The target is an HSF-type DNA-binding domain-containing protein from rosids, possibly just one domain of it, and the binder is a 125-residue nanobody. Every structure and outcome here is computed, not measured in an experiment.

Target sequence: MAQRSVPAPFLRKTYQLVDDPITDEVISWNENGTSFVVWKTADFAKDLLPTYFKHNNFSSFIRQLNTYVSDH

Starting design: QVQLVETGGGLVQAGGSLRLSCAASGRTDLIADMAWFRQAPGTEREFVALIRVSGSAYYADSVKGRFVISRDNDKNMAYLQMNSLKSEDTAIYYCGARPPARVSGNTITLGDYYWGQGTQVTVSS

Computed backbone of the complex, before any changes:
């Protein structure tokens, strides 16, 4: 029996945040869309993380992102 | 970790329409981007369209206005609606999916695509 899973809400929220032009000074895609950059990590943790993810810790955000990379 | 199966290819007359589907299975919680690429004989695989988990879509110039990519996150499906087909659209169409790969400092780089086996689209005049 195949287990069906959906893309994680964390990934969806992250990509919505990166896509939003209002947040571009803080977090945005590179020109090719192959990476995104957190330009202002303190502002990101203070202003955006509490709104979207209920915490203010940049390292926790990064740790959660790393759970969605493929294993070797 | 992610398996992809394309369906919906076939033979179609120029000016016609076709809809491709891509079903993802396995670690579908990882999937950030889904995309379509295509490859004609003697050429390199070329980008057609991309849709992010957020819903944002991007297209190659050669298909803008004719092709529409969409996804259904609940079903782990991506679709490519191909309209106004031309003979130069003849190719094997591959579905791709990719996760975030790694963090380097403040930069998050997307990973390599997982690929399906492809579905043939042939456009005749």
């Amino acid at each position: 029996m195949a287990q069906r899973s959906v893309p994680a809400p964390f990934l969806r929220k992250t990509y919505q945040l990166v896509d939003d032009p209002i947040t571009d000074e803080v977090i945005s895609w590179n020109e090719n869309g192959t990476s995104f950059v957190v330009w202002k990590t303190a502002d990101f943790a203070k202003d955006l993380l509490p709104t979207y993810f209920k915490h203010n810790n940049f390292s926790s955000f990064i740790r959660q992102l790393n759970t969605y990379v493929s294993d070797h | 970790q992610v398996q992809l199966v394309e369906t919906g290819g076939g033979l179609v007359q120029a000016g016609g329409s076709l809809r491709l589907s891509c079903a993802a299975s396995g670690r579908t919680d990882l999937i950030a981007d889904m995309a379509w690429f295509r490859q004609a004989p003697g050429t390199e695989r070329e980008f057609v369209a991309l849709i992010r988990v957020s819903g944002s879509a991007y297209y190659a110039d050669s298909v803008k206005g004719r092709f529409v990519i969409s996804r259904d996150n609940d079903k782990n499906m991506a679709y490519l609606q191909m309209n106004s087909l031309k003979s130069e659209d003849t190719a094997i169409y591959y579905c791709g999916a990719r996760p975030p790969a790694r963090v380097s400092g403040n930069t998050i780089t997307l990973g390599d695509y997982y690929w399906g086996q492809g579905t043939q689209v042939t456009v005749s005049s």

Positions are numbered sequentially along each chain, without an antibody numbering scheme. The binder's CDR1 lies against target A8, Y15 and Y68, while CDR2 meets the helix carrying Y15 and D19 and reaches W29. CDR3 runs alongside target residues T34 to V38, pairing backbone to backbone, and also touches I62 and L65 on another helix. Each step mutates the reference, meaning the best design so far.

Step 1. Binder N106 in CDR3 packs against target V38 and hydrogen bonds to its backbone. Would changing N to Q at position 106 give a better binder?

Result: No, a worse one is predicted, with no reliable pose. Glutamine keeps the amide, but its extra carbon may spoil the fit against the strand.

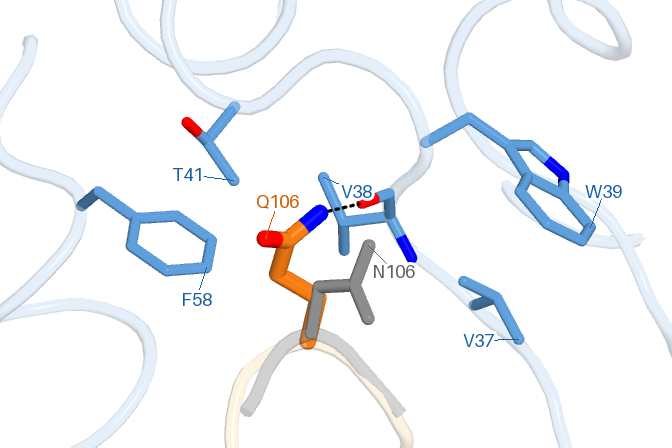
N to Q at position 106 near target V37, V38, W39, T41 and F58, with the old side chain gray, the new one orange and target residues blue. The close-ups each come from a single predicted structure, whose polar contacts are dashed; the text follows the consensus of the predictions, so the two can differ.

Step 2. Binder R52 in CDR2 lies against target Y15 and W29 and hydrogen bonds to the backbone of G33. Is the effect of R to Y at position 52 positive, negative or null?

Result: Strongly negative for predicted affinity. The binder finds no convincing placement, perhaps because a rigid ring cannot copy arginine's flexible reach and charged tip.

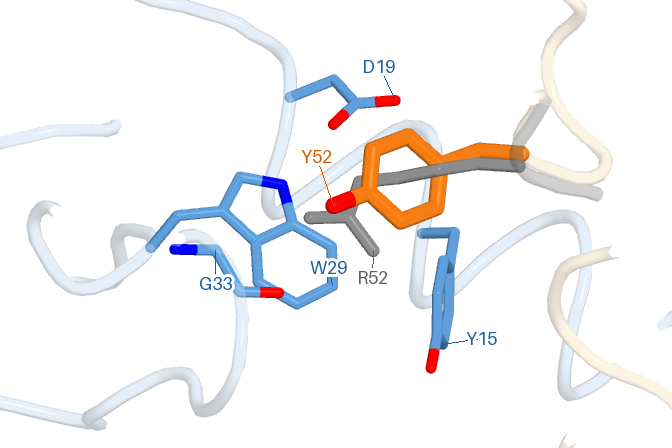
R to Y at position 52, overlaid on the reference pose, with target Y15, D19, W29 and G33.

Step 3. Binder R98 in CDR3 only grazes target G33. Suppose we change R to W at position 98: what happens to binding?

Result: It would probably weaken sharply, and the pose becomes uncertain. So light a contact does not explain the loss; arginine may help shape the loop.

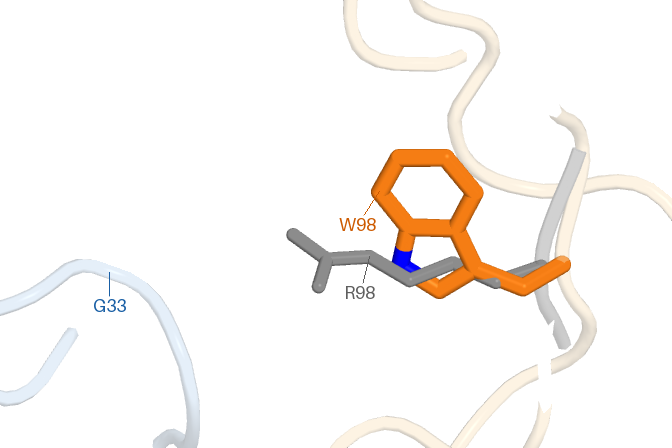
R to W at position 98, beside target G33.

Step 4. In CDR3, P100 rests on target L11 and T107 on target V37. Would P to Y at position 100, together with T to F at position 107, make a better binder?

Result: No, the prediction is far worse, without a dependable pose. Either ring might crowd the interface, but their effects cannot be separated.

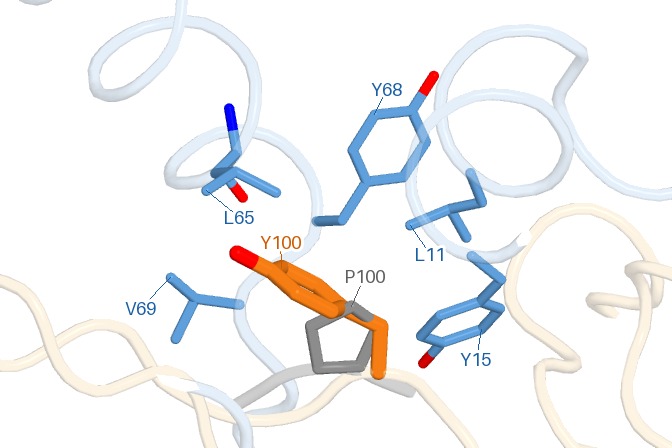
P to Y at position 100, with target L11, Y15, L65, Y68 and V69.

Step 5. Binder R52 touches target Y15, W29 and G33. Does R to L at position 52 have a positive, negative or null effect?

Result: Strongly negative, by prediction, and no clear pose emerges. Leucine could suit the aromatic neighbours, but it is shorter and has no hydrogen-bonding tip.

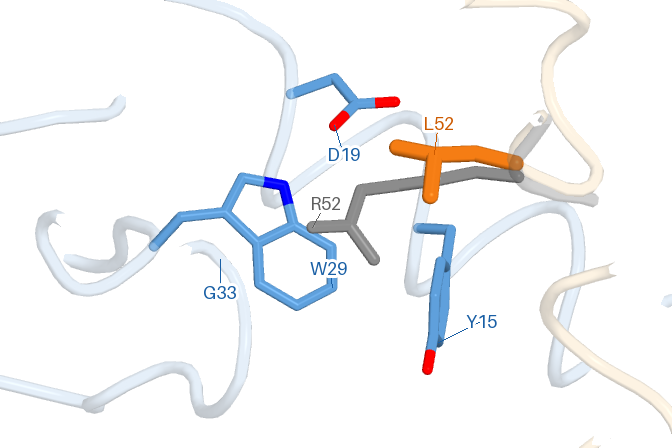
R to L at position 52, laid onto the reference pose, with target Y15, D19, W29 and G33.

Step 6. Suppose the same arginine, against target Y15, W29 and G33, is changed from R to S at position 52. How does binding respond?

Result: It is expected to fall steeply, with the placement unresolved. Serine is polar but probably too short to span these target residues.

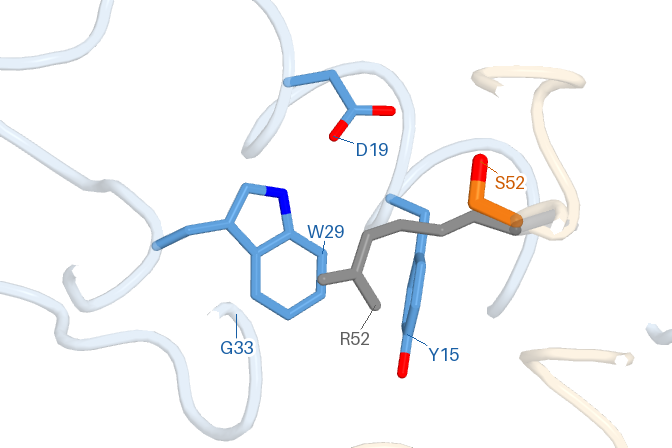
R to S at position 52, superposed on the reference pose, with target Y15, D19, W29 and G33.

Step 7. Binder L110 in CDR3 nestles against target W29 and T34, and its backbone pairs with that of T34. Would L to R at position 110 improve the binder?

Result: No, it is predicted to be much worse and has no trustworthy pose. A charge is probably unwelcome where leucine covered the tryptophan, especially with the binder's R52 nearby.

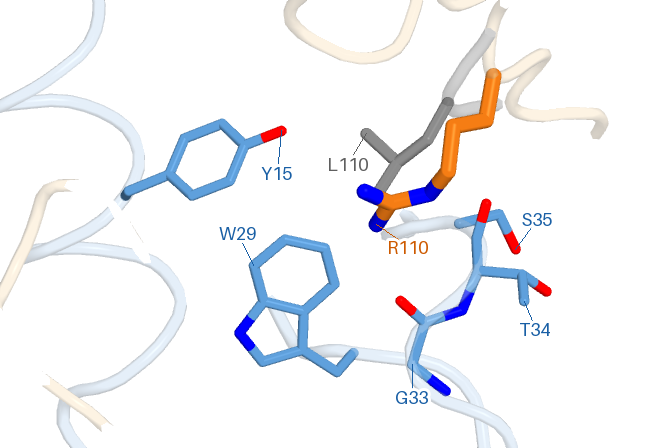
L to R at position 110, overlaid on the reference pose, with target Y15, W29, G33, T34 and S35.

Step 8. Binder R52 contacts target Y15, W29 and G33, while P99 in CDR3 brushes target Y68 and S70. Is R to F at position 52 plus P to Y at position 99 positive, negative or null?

Result: Strongly negative for computed binding, with no settled pose. The earlier arginine replacements make position 52 a suspect, though tyrosine's share is unknown.

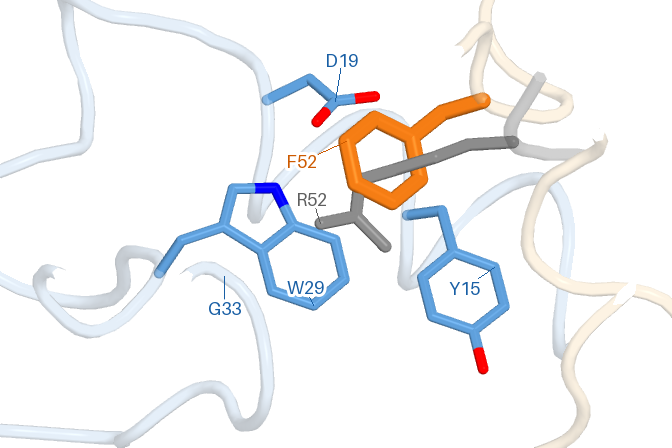
R to F at position 52, with target Y15, D19, W29 and G33.

Step 9. Binder V53 in CDR2 sits against target P7, R12 and Y15. What happens to binding if we change V to G at position 53?

Result: Probably little change at all. Glycine only skims target R12, and binder R52 loses its packing on Y15. The valine's contacts apparently add little here, and the reference stays as it is.

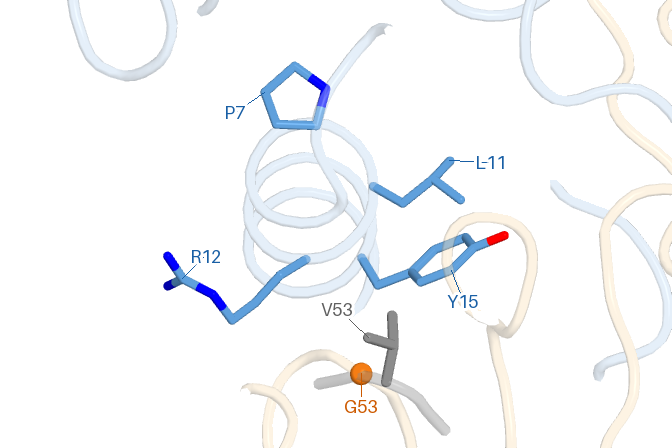
V to G at position 53, with target P7, L11, R12 and Y15.

Step 10. Binder D29 in CDR1 forms a backbone hydrogen bond with target A8, and P100 rests on target L11. Would D to F at position 29, with P to L at position 100, give a better binder?

Result: Yes, a better one is predicted, and it becomes the reference. F29 gives up the A8 bond and packs on target Y68. L100 touches target L11, Y15 and V69 and bonds backbone to backbone with S70, while binder V53 gains L11.

Both new side chains plausibly suit this hydrophobic patch, and replacing proline frees a backbone NH for hydrogen bonding. Neither mutation can be credited alone.

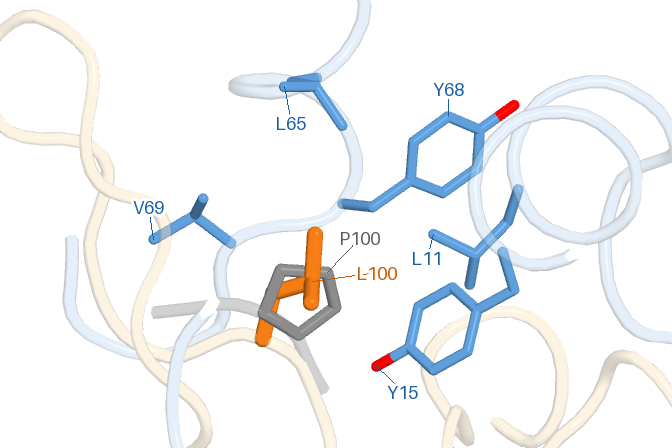
P to L at position 100, with target L11, Y15, L65, Y68 and V69.

Step 11. In this reference, binder R52 still touches target Y15 and W29 and bonds to G33. Is R to Y at position 52 now positive, negative or null?

Result: Negative for predicted affinity. This time there is a pose, with tyrosine against target D19 and W29, but the Y15 contact and G33 bond are gone. Ring packing seems an inadequate substitute for arginine.

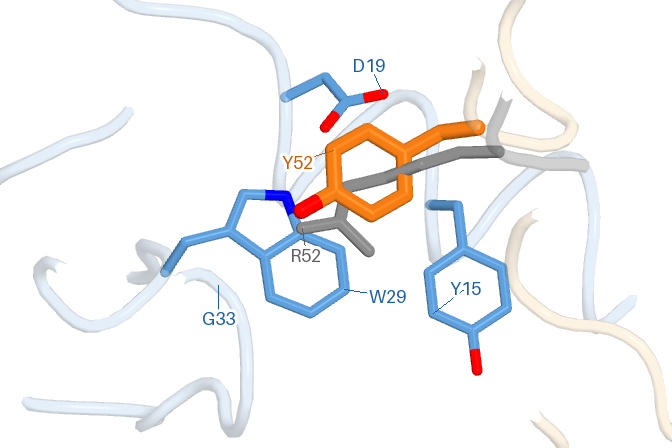
R to Y at position 52, with target Y15, D19, W29 and G33.

Step 12. Binder N106 engages target V38 through both its backbone and its side chain. Suppose we change N to W at position 106: what becomes of binding?

Result: It would probably weaken. The backbone pairing survives, but the side-chain bond and packing disappear. Together with the glutamine result, this suggests the site prefers a short amide.

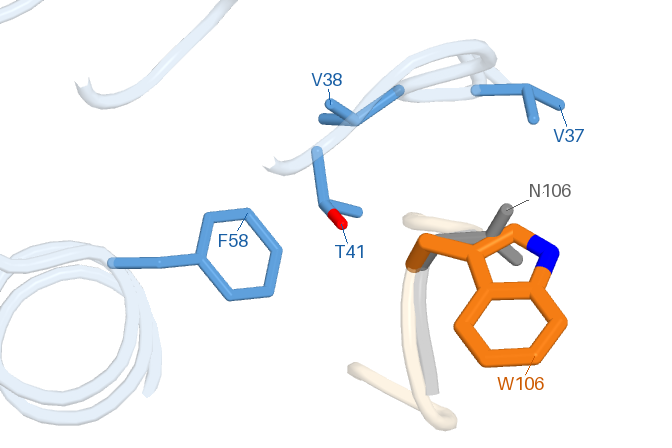
N to W at position 106, with target V37, V38, T41 and F58.

Step 13. Binder I31 in CDR1 makes only glancing contact with target P7 and L11. Would I to M at position 31 yield a better binder?

Result: No, an equivalent one is predicted, so the reference stands. Methionine has no lasting target contact, and binder L30, R52 and V53 lose their packing on target Y68, Y15 and L11, respectively. Those contacts seem to matter little here.

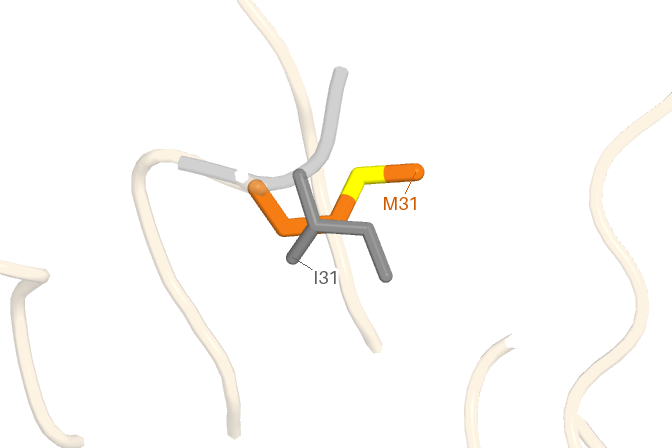
I to M at position 31, with no target residue close enough to draw.

Step 14. Binder T107 lies against target V37. Is the effect of T to I at position 107 positive, negative or null?

Result: Essentially null in the prediction, so threonine stays. Isoleucine packs on the same valine. Both residues branch at the beta carbon, which suits a strand, and the hydroxyl appears dispensable.

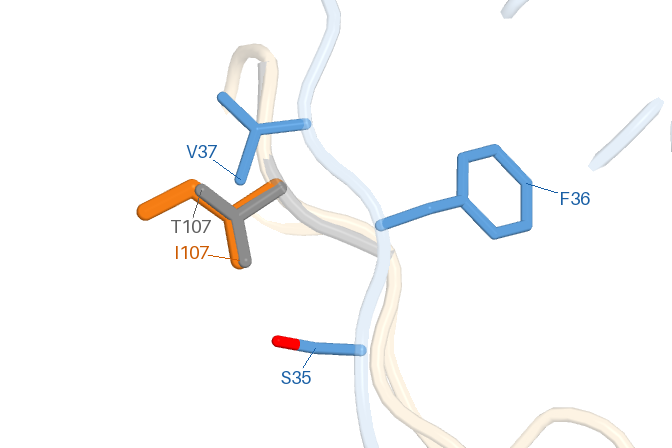
T to I at position 107, with target S35, F36 and V37.

Step 15. Binder R98 now just brushes target T34. What would R to W at position 98 do to binding in this reference?

Result: It would probably weaken greatly, again leaving no credible pose. The contacts offer little explanation, but a large loss in both backgrounds suggests tryptophan fits poorly in this part of CDR3.

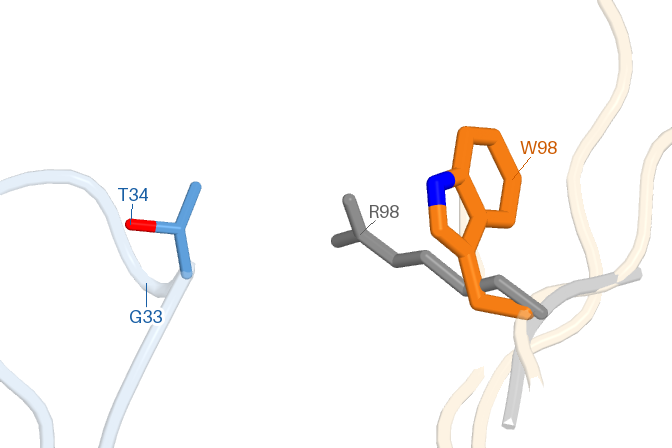
R to W at position 98, laid onto the reference pose, with target G33 and T34.

Step 16. Binder F29 packs against target Y68. Would F to Y at position 29 make a better binder?

Result: Yes, it is predicted to be better and becomes the reference. The ring stays on Y68. Binder L30 gains a backbone hydrogen bond to target Y15, V53 trades L11 for Q16, S54 shifts its packing from Y15 to D19, and R52 leaves Y15.

The hydroxyl makes no evident bond to the target, so the benefit may come from a subtle reseating of the loops.

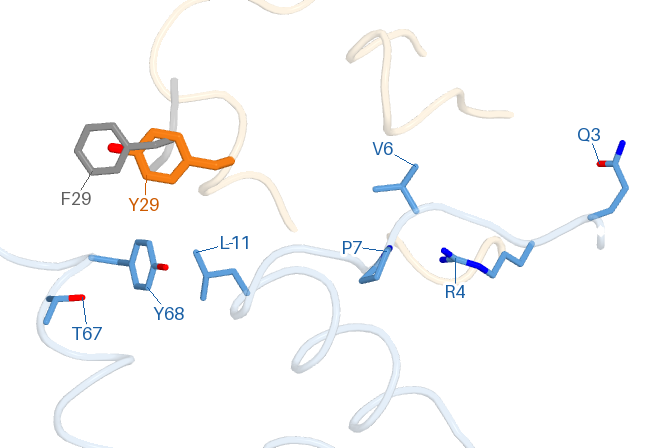
F to Y at position 29, with target Q3, R4, V6, P7, L11, T67 and Y68.

Step 17. Binder R52 now rests on target W29 and bonds to the G33 backbone. Is R to N at position 52 positive, negative or null?

Result: Negative for modelled affinity. Asparagine touches target Y15 and hydrogen bonds to D19, but loses W29 and G33. Binder S54 picks up target Q16, while the contacts gained by L30, V53 and S54 in the previous step vanish. Like the other replacements, it probably lacks arginine's combination of length and charge.

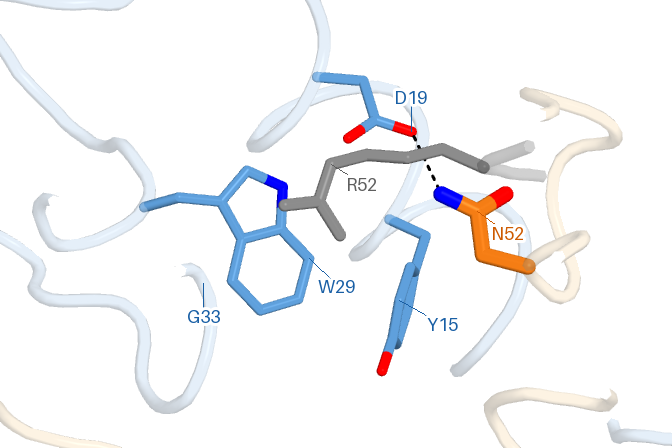
R to N at position 52, with target Y15, D19, W29 and G33.

Step 18. Binder P99 has no persistent contact with the target. Suppose we change P to V at position 99: what happens to binding?

Result: It would likely improve, and this becomes the reference. Valine makes no persistent contact either. However, binder R98 now hydrogen bonds to the target's G33 backbone, and target D19 gains packing from R52 and a backbone bond from S54 while losing its bond to S56. The effect looks indirect, perhaps because removing proline lets CDR3 settle differently.

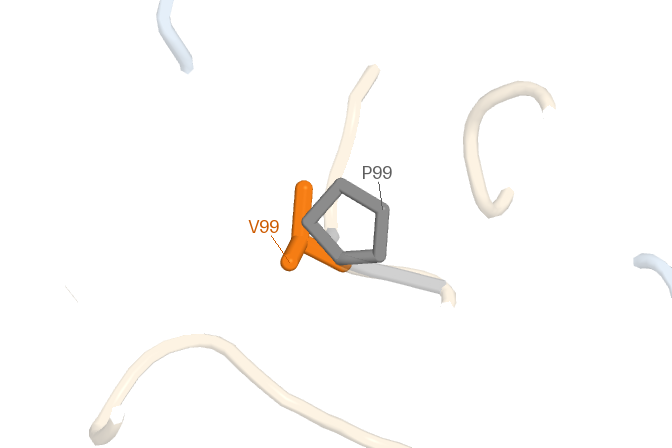
P to V at position 99, with no target residue near enough to show.

That design is the best of the run. It carries D to Y at position 29, P to V at position 99 and P to L at position 100. It is predicted to bind far better than the start, and its modelled interface is well defined.

Final design: QVQLVETGGGLVQAGGSLRLSCAASGRTYLIADMAWFRQAPGTEREFVALIRVSGSAYYADSVKGRFVISRDNDKNMAYLQMNSLKSEDTAIYYCGARVLARVSGNTITLGDYYWGQGTQVTVSS

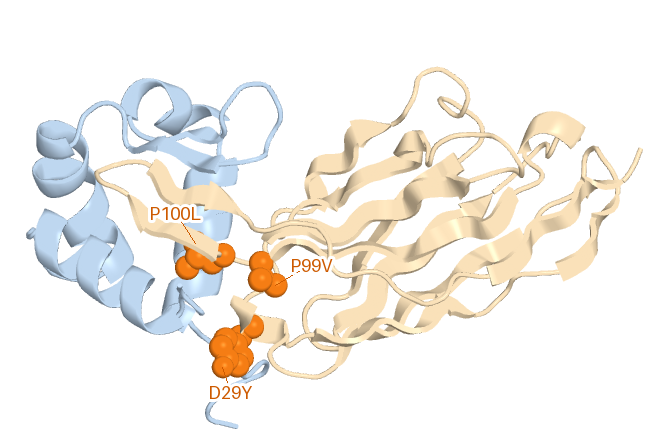
The whole final complex, with the target pale blue, the binder pale orange and the side chains that differ from the start as orange spheres.

So what does this target want? The predictions favor a CDR3 that pairs with the target backbone at V38, F36 and T34, through binder N106, I108 and L110. They prefer a short amide at 106, accept threonine or isoleucine at 107, and favor leucine over arginine at 110, against target W29. Binder V103 and I108 cover target L65, though neither was varied.

They also favor arginine at binder position 52, which ends up against target W29 and the acidic D19, and arginine over tryptophan at 98. On the hydrophobic patch around target Y68 and V69, the preferred combination is an aromatic at binder 29, with tyrosine ahead of phenylalanine, and leucine at 100, supported by valine at 99. Positions 31 and 53 each tolerated the one change tried.

The predictions argue against replacing R52, enlarging N106, putting a positive charge at 110 or introducing tryptophan at 98. Adding aromatic rings at 100 and 107 together is also disfavored.